A binding site made of greasy side chains and exposed backbone poses a double problem. A binder must cover the hydrocarbon while replacing the hydrogen bonds that polar groups lose when water leaves. This site, on the phosphatidylcholine transfer protein from Bdelloidea, combined an aromatic helical surface with a neighbouring loop and several lysines. The binder was a nanobody of 125 residues.

Target sequence: MDPFLSIEELAREFDTPNLTDWKLFSQNSSLSCYRRTHQKLIYYKFFHHLPDISPDVLHNVVLDVEYRVVWDKYLKEGRKISDGDKNGIYWLMSMPLFMSNRDYTFVQEQGEYDIGDRHFYYASTHCEEFKNELPRKKIIRIENCQSQTIICTDGAKGSKTVVLYSEDPRGSFPKAAWSWAAKFGIPLYAKLTHNACKTYPQWIKDKNIIVPNVIEDDADSAAAETAAAAAAAASAIISPEDSVVDNDDSHNEQEQDQE

Starting nanobody: QVQLVESGGGSVQAGGSLRLSCAASGKTDSTWAFGWFRQAPGKEREGVAALLRVIDATYYADSVKGRFTVSLDNAKNTVYLQMNSLKPEDTALYYCAADSFGLLNLKDPDSAQYWGQGTQVTVSA

A model of the two together, with the target as the first chain:
Amino acid sequence: MDPFLSIEELAREFDTPNLTDWKLFSQNSSLSCYRRTHQKLIYYKFFHHLPDISPDVLHNVVLDVEYRVVWDKYLKEGRKISDGDKNGIYWLMSMPLFMSNRDYTFVQEQGEYDIGDRHFYYASTHCEEFKNELPRKKIIRIENCQSQTIICTDGAKGSKTVVLYSEDPRGSFPKAAWSWAAKFGIPLYAKLTHNACKTYPQWIKDKNIIVPNVIEDDADSAAAETAAAAAAAASAIISPEDSVVDNDDSHNEQEQDQE
Amino acid sequence: QVQLVESGGGSVQAGGSLRLSCAASGKTDSTWAFGWFRQAPGKEREGVAALLRVIDATYYADSVKGRFTVSLDNAKNTVYLQMNSLKPEDTALYYCAADSFGLLNLKDPDSAQYWGQGTQVTVSA
């Protein structure tokens, strides 16, 4: 049940997705999201196809935290952080309804790999404590999160992406938050991501008016940003109190977390 | 661009009722969320009630559950707040709020994209 896969296992998801024990949670014409709950962790698997966005553009967009604050409606704060020993990213994510907002401190790795005759862009993240980023009042610090993102060409002008994400979402989620995420939040996030990729070349041009057209490698958070935004919208562990909307997907879950 | 205009505020004795209205000018659709916030003198603005159209759901602060009802008249593009069993602590300036991205968090006023000017509600003992 480890959400981490080898690069080779992730690459196989493009050809033969392993959806055993996964439940379809949300989909539109470009994205499908599957969900699984196990031992109080929520796991997400995303498949995203952007037929007009090259893999390298998508990779750069998901790595650029400065750009993400511009286009991601769910991200209230996004900034690079350091505690002297390591570098990372801070995120503060907006939540709907009466849910406490969530924040994250995480580290990221990224790379590129050749498997056979295919080229992949890869990013992974995990939540990690940063000494100088203390918990904030009325905000829930997510302490357990992991993500993996792999991107490749669709064989033409576009890109395909697989994201694996898990977190302990902490706290209570009303059933309405799940319904909101499935019907609206995840589809909107897919649309916002697509639009962001289309506008990225112009944004970089405008940002670099005085500086040569070289993208600075500042963004170390691509997988967590994509998965966390979708997970923040999608992660609902229904509170016994204040529940207002019955969600049909609750019929098929194995166990609910206590929160 | 949307403008929100509240009406229906006033003075009432404890135990009474008031109905607030918020007319939205401009085009909205099912992706929008609407809600009500209030601010008492010397206090922070707080969420009261919200309506998320995409999931046809309503949500209330604990302090008003069972007493207040939020609703939407789609034909008039108007959001209502029916306030019953009013208490002196309900005295506040009431604001209509909206968000075109369906992300309205009653614990976080910064989640609102649009605000009305506010309408005063005064509840005397």
């Amino acid at each position: 049940m480890d959400p981490f896969l080898s690069i080779e296992e992730l690459a196989r998801e493009f050809d033969t997705p392993n959806l055993t024990d996964w439940k379809l949670f949300s989909q539109n014409s470009s994205l499908s999201c599957y969900r699984r709950t196990h031992q109080k962790l929520i796991y997400y698997k995303f498949f995203h196809h952007l037929p007009d966005i090259s893999p390298d553009v998508l990779h750069n967009v998901v790595l650029d935290v400065e750009y993400r604050v511009v286009w991601d409606k769910y991200l209230k704060e996004g900034r690079k952080i350091s505690d002297g020993d390591k570098n990372g990213i801070y995120w503060l994510m907006s939540m709907p309804l009466f849910m406490s907002n969530r924040d994250y401190t995480f580290v990221q790795e990224q790379g590129e790999y050749d498997i056979g005759d295919r080229h992949f862009y890869y990013a992974s993240t995990h939540c990690e404590e940063f000494k100088n980023e203390l918990p904030r009042k009325k905000i829930i610090r997510i302490e357990n999160c992991q993500s993996q993102t792999i991107i490749c060409t669709d064989g033409a002008k576009g890109s395909k992406t697989v994201v694996l994400y898990s977190e302990d979402p902490r706290g209570s989620f009303p059933k309405a938050a799940w319904s909101w995420a499935a019907k609206f939040g995840i589809p909107l996030y897919a649309k916002l991501t697509h639009n962001a990729c289309k506008t990225y070349p112009q944004w970089i041009k405008d940002k670099n008016i005085i500086v040569p057209n070289v993208i600075e490698d500042d963004a170390d958070s691509a997988a967590a940003e994509t998965a966390a935004a979708a997970a923040a919208a999608a992660s609902a562990i229904i509170s016994p109190e204040d529940s207002v909307v019955d969600n049909d997907d609750s019929h098929n879950e194995q166990e609910q977390d206590q929160e | 661009q949307v403008q929100l205009v509240e009406s229906g505020g006033g003075s009432v004795q404890a135990g009474g009722s008031l109905r607030l209205s918020c007319a939205a000018s401009g085009k909205t659709d099912s992706t929008w969320a609407f809600g009500w916030f209030r601010q008492a003198p010397g206090k922070e603005r707080e969420g009261v009630a919200a309506l998320l159209r995409v999931i046809d759901a309503t949500y209330y602060a604990d302090s008003v559950k069972g007493r207040f009802t939020v609703s939407l008249d789609n034909a008039k593009n108007t959001v209502y707040l029916q306030m019953n069993s009013l208490k002196p602590e309900d005295t506040a300036l009431y604001y209509c709020a909206a968000d075109s991205f369906g992300l309205l968090n009653l614990k976080d006023p910064d989640s609102a994209q649009y605000w009305g000017q506010g309408t005063q509600v005064t509840v005397s003992a």

Every structure and every effect on binding described here came from computation, not experiment. Residues are numbered sequentially along each chain, without an antibody numbering scheme.

In the starting model, the binder's CDR3 lay along the target loop from Ser94 to Asn101 and also reached Lys73, Tyr74, Lys76, Trp180 and Leu188. CDR2 met the loop and the helical surface, while CDR1 touched target Phe184. Each design was made from, and compared with, the best one so far, called the current lead.

## Design 1: L106M

Introduced into the starting binder, L106M was a predicted improvement for binding. In CDR3, Leu106 had formed a backbone-to-backbone hydrogen bond with target Leu97 and rested against Phe98. Methionine kept both interactions and added nonpolar contact with Leu97. Its longer, unbranched side chain probably adapted better to the two hydrophobic residues. This design became the current lead.

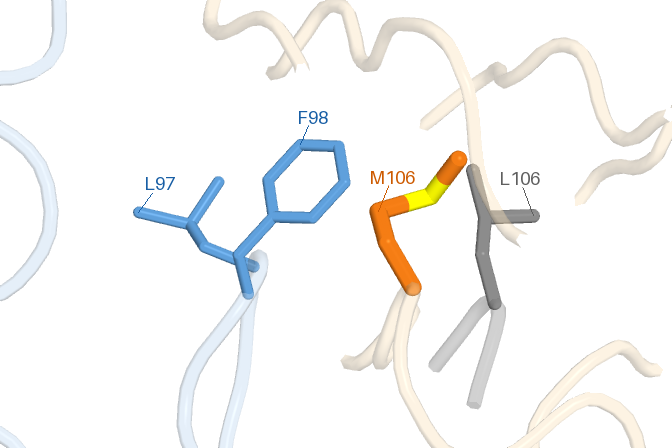
L106M beside target Leu97 and Phe98, with the old side chain in gray, the new one in orange and target residues in blue. Throughout, dashed lines are the polar contacts of just the one model drawn; the text follows the consensus of the predictions, so the two can differ.

## Design 2: L104F

The binder carrying L104F matched the current lead in predicted binding. Leucine and phenylalanine at this CDR3 position both engaged target Leu97 only through a backbone hydrogen bond, so the ring found no partner of its own. The binder shifted, and its Leu103 traded contact with target Tyr74 for Leu97. Leu104 was retained.

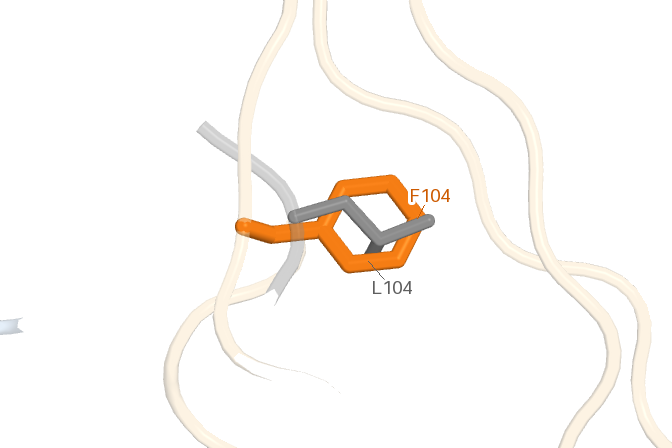
L104F, with no target residue near enough to be drawn.

## Design 3: L103F

The L103F variant's modelled grip was no tighter or looser than before. In the current lead, Leu103 of CDR3 lay against target Tyr74, Ser94, Pro96 and Trp180. Phenylalanine kept these neighbours and added Met95. Meanwhile, binder Asn105 gained a hydrogen bond to target Ser94 but lost one to the Met99 backbone. The extra contact brought no net benefit, and the substitution was dropped.

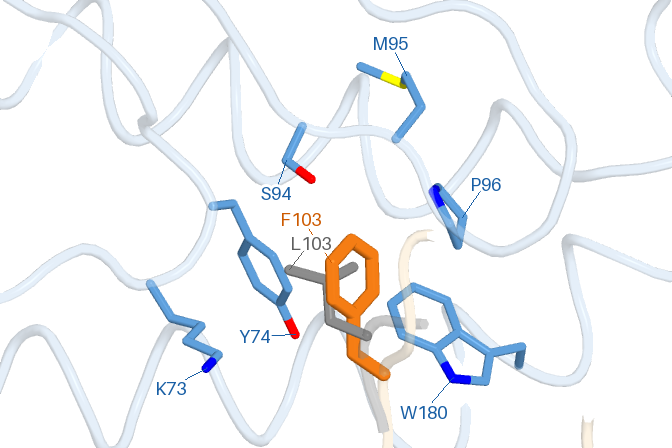
L103F among target Lys73, Tyr74, Ser94, Met95, Pro96 and Trp180.

## Design 4: G102D

With G102D, the binder was predicted to bind less readily. The backbone of Gly102 in CDR3 had hydrogen-bonded to target Trp180. Aspartate preserved that bond and added contact with Phe184. However, a carboxylate beside aromatic rings gives up water without gaining a countercharge, which may explain the loss. Glycine stayed.

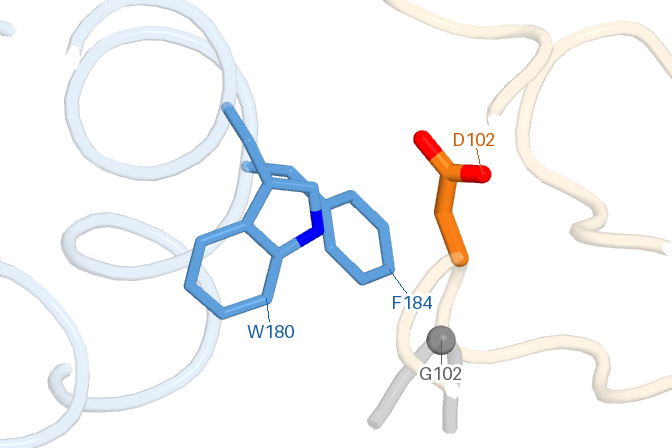
G102D beside target Trp180 and Phe184.

## Design 5: L103R

L103R was a setback for predicted binding. Arginine still touched target Tyr74 and Trp180 but lost leucine's contacts with Ser94 and Pro96. It formed no salt bridge, so the likely cost was a bulky, unpaired charge in a largely nonpolar patch near target Lys73. The current lead was unchanged.

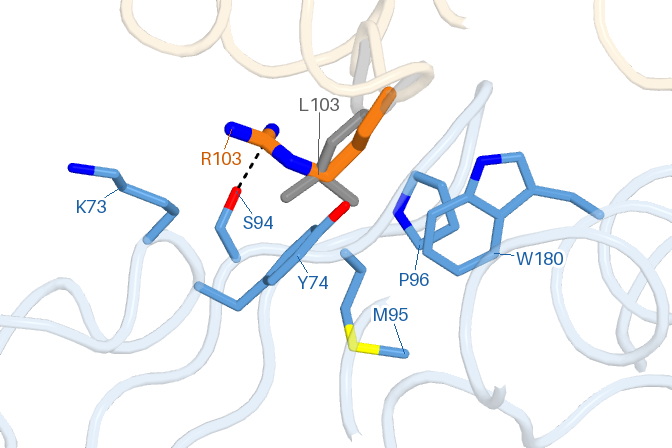
L103R with target Lys73, Tyr74, Ser94, Met95, Pro96 and Trp180.

## Design 6: N105Y

The binder carrying N105Y fell far short of the current lead in predicted binding. Asn105 in CDR3 had hydrogen-bonded to the backbones of target Met95 and Met99 and to target Asn101, while also touching Met95. With tyrosine, the binder could not be placed reliably, so no new contacts could be assigned. A compact amide can both donate and accept hydrogen bonds in a tight space, and a large phenol probably could not reproduce that network. Asparagine was kept.

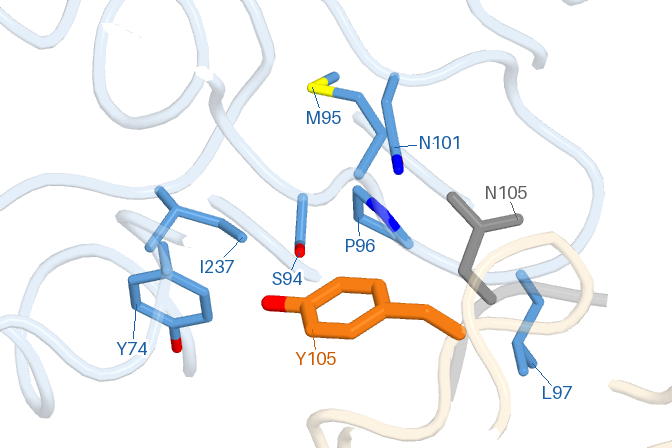
N105Y amid target Tyr74, Ser94, Met95, Pro96, Leu97 and Asn101.

## Design 7: F101L

The F101L variant's computed hold on the target was about the same as before. Phe101 in CDR3 had spanned target Lys73 and Leu188. The smaller leucine reached only Lys73, and the binder settled into a different position. An aromatic ring therefore seemed dispensable here, but removing it gained nothing, and phenylalanine remained.

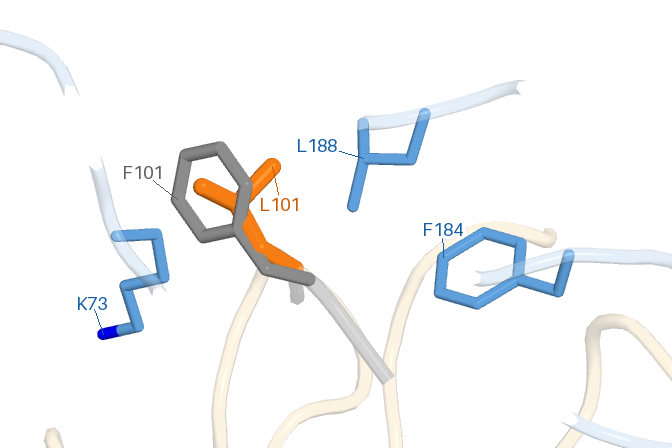
F101L near target Lys73, Phe184 and Leu188.

## Design 8: L103S

With L103S, the binder was expected to bind as before. Of leucine's partners on the target, serine kept only Trp180, and the surrounding interactions rearranged. Binder Asp99 gained a salt bridge with target Lys73, and the backbone of binder Phe101 hydrogen-bonded to Tyr74. Binder Asn105 gained a bond to target Ser94 but lost its nonpolar contact with Met95 and its bond to the Met99 backbone. A salt bridge between framework Glu44 and target Lys138 also disappeared.

These gains and losses may have cancelled. Since serine was tolerated, arginine's penalty more plausibly arose from its charge and length than from lost contact alone. Leu103 stayed.

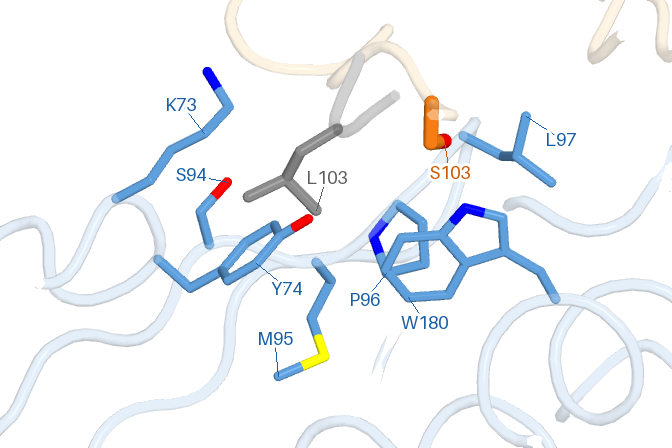
L103S with target Lys73, Tyr74, Trp180 and the loop from Ser94 to Leu97.

## Design 9: G102L

Introducing G102L was a predicted setback for binding. Glycine had made its backbone hydrogen bond to target Trp180, whereas the leucine variant gave no trustworthy model of the complex. Hydrophobicity alone was evidently not enough beside Trp180 and Phe184. Crowding by the branched side chain was a plausible cause, though one that could not be checked. The substitution was discarded.

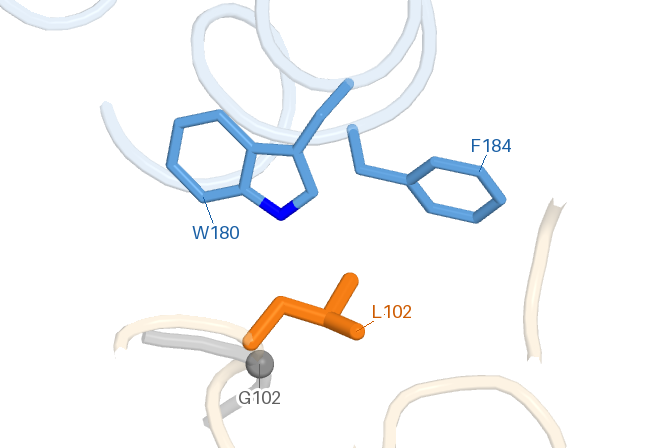
G102L next to target Trp180 and Phe184.

## Design 10: L52F/Y59I

The binder carrying L52F/Y59I outperformed the current lead in predicted binding. Both positions lay in CDR2. Leu52 had touched target Leu97 and Trp180, while phenylalanine touched only Leu97. Tyr59 had touched target Leu97, Phe98 and Ala176, and isoleucine kept the first two.

Contacts were lost, so they did not explain the gain. Moving the aromatic bulk may have improved the fit around Leu97, but neither substitution was tested alone, and neither could take the credit. Both entered the current lead alongside L106M.

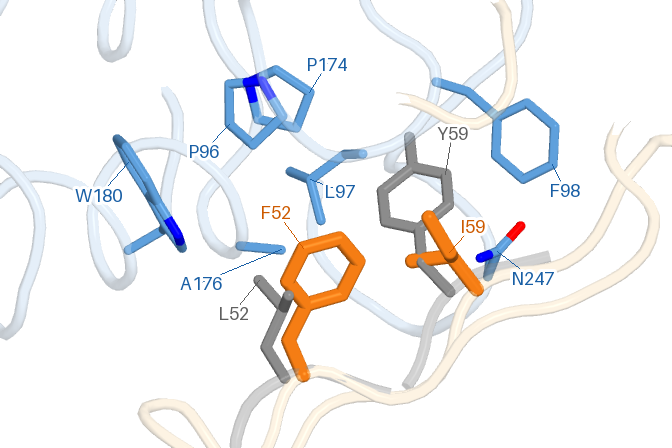
L52F/Y59I with target Pro96, Leu97, Phe98, Ala176 and Trp180.

## Design 11: K107D

The K107D variant's predicted grip was far looser than before. Lys107 in CDR3 had lain against target Phe98 and hydrogen-bonded to Ser100. Aspartate made only a glancing contact with Ser100. Lysine offers a hydrocarbon stem that can cover a ring and a tip that donates hydrogen bonds, and the short carboxylate probably failed in both roles. Charge reversal may also have contributed. Lysine was retained.

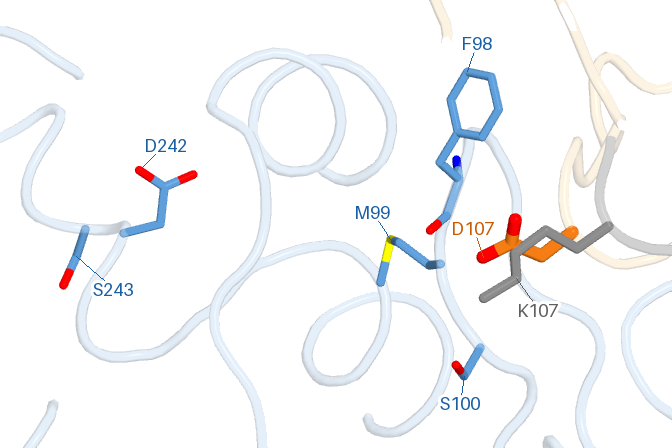
K107D near target Phe98, Met99, Ser100, Asp242 and Ser243.

## Design 12: T28I

With T28I, the binder was predicted to engage the target as before. Neither threonine nor isoleucine at this CDR1 position made a lasting contact with the target, so the added hydrocarbon apparently had nothing to cover. The substitution was not carried forward.

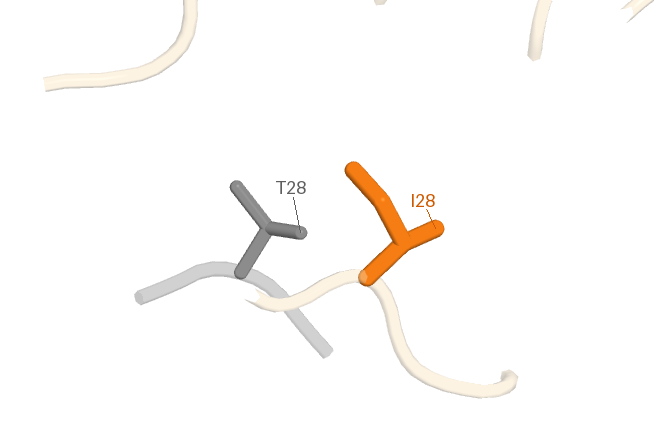
T28I, with no target residue within drawing range.

## Design 13: F101Y

F101Y was an improvement for predicted binding. Like phenylalanine, tyrosine spanned target Lys73 and Leu188, the second of which leucine had failed to reach. Its hydroxyl might have suited the polar surroundings of a lysine, but no new hydrogen bond appeared, and the contacts left the gain unexplained. Tyr101 joined the current lead.

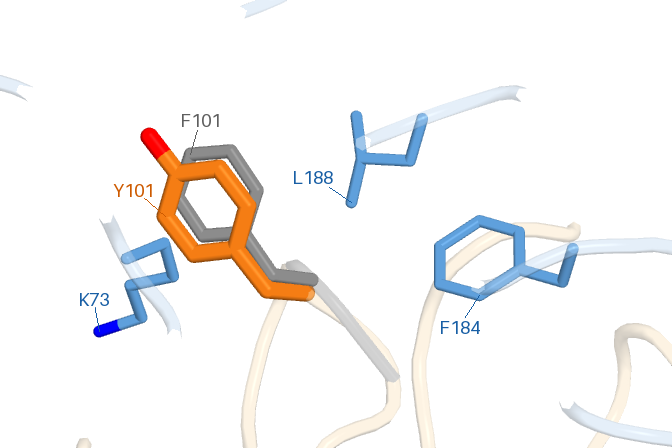
F101Y alongside target Lys73, Phe184 and Leu188.

## Design 14: G102S

The binder carrying G102S surpassed the current lead in predicted binding. Serine kept glycine's backbone hydrogen bond to target Trp180 and added close contact with both Trp180 and Phe184. It was probably small enough to fill the gap without leucine's bulk or aspartate's charge, although those two had been tried on an earlier lead. Ser102 was carried forward.

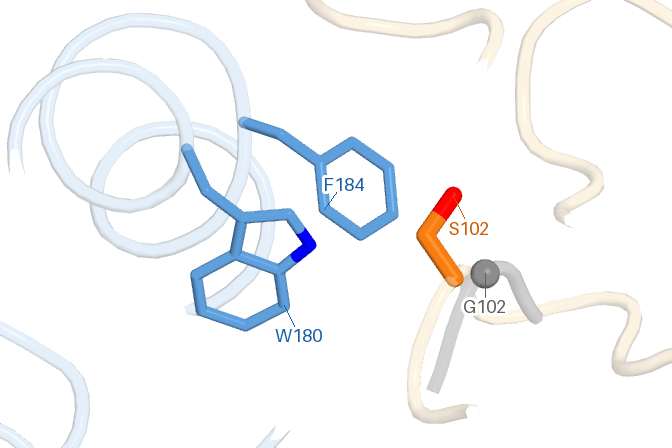
G102S with target Trp180 and Phe184.

## What the predictions favored

The best design overall combined L52F/Y59I/F101Y/G102S/L106M. It was predicted to bind far better than the starting nanobody, and its interface was modelled with confidence.

Final nanobody: QVQLVESGGGSVQAGGSLRLSCAASGKTDSTWAFGWFRQAPGKEREGVAALFRVIDATIYADSVKGRFTVSLDNAKNTVYLQMNSLKPEDTALYYCAADSYSLLNMKDPDSAQYWGQGTQVTVSA

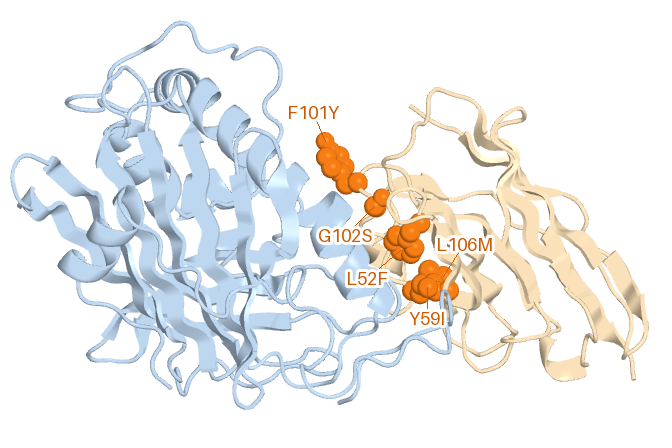
The whole final complex, with the target in pale blue, the binder in pale orange and the side chains that differ from the start as orange spheres.

Along the target loop, the predictions favored hydrogen bonds flanked by nonpolar cover. The backbones of binder residues 104 and 106 paired with target Leu97, while the small amide of Asn105 bonded to Met95, Met99 and Asn101. Target Leu97 and Phe98 were best covered by flexible Met106 and the Phe52/Ile59 pair, with the long stem of Lys107 against Phe98.

At the helical surface, the models preferred a small, neutral serine at binder position 102 and tyrosine at 101. Position 103 accepted uncharged side chains of quite different sizes. Binder Thr31, Val54 and Ile55 also covered the helix, and Glu44 and Asp108 formed salt bridges with target Lys138 and Lys76, but none of these was varied.

The predictions argued most strongly against a bulky ring at binder position 105 and a short acid at 107. They also disfavored aspartate or leucine at 102 and arginine at 103, and gave no reward for extra hydrocarbon at 28 or 104, where the side chains had no target partner.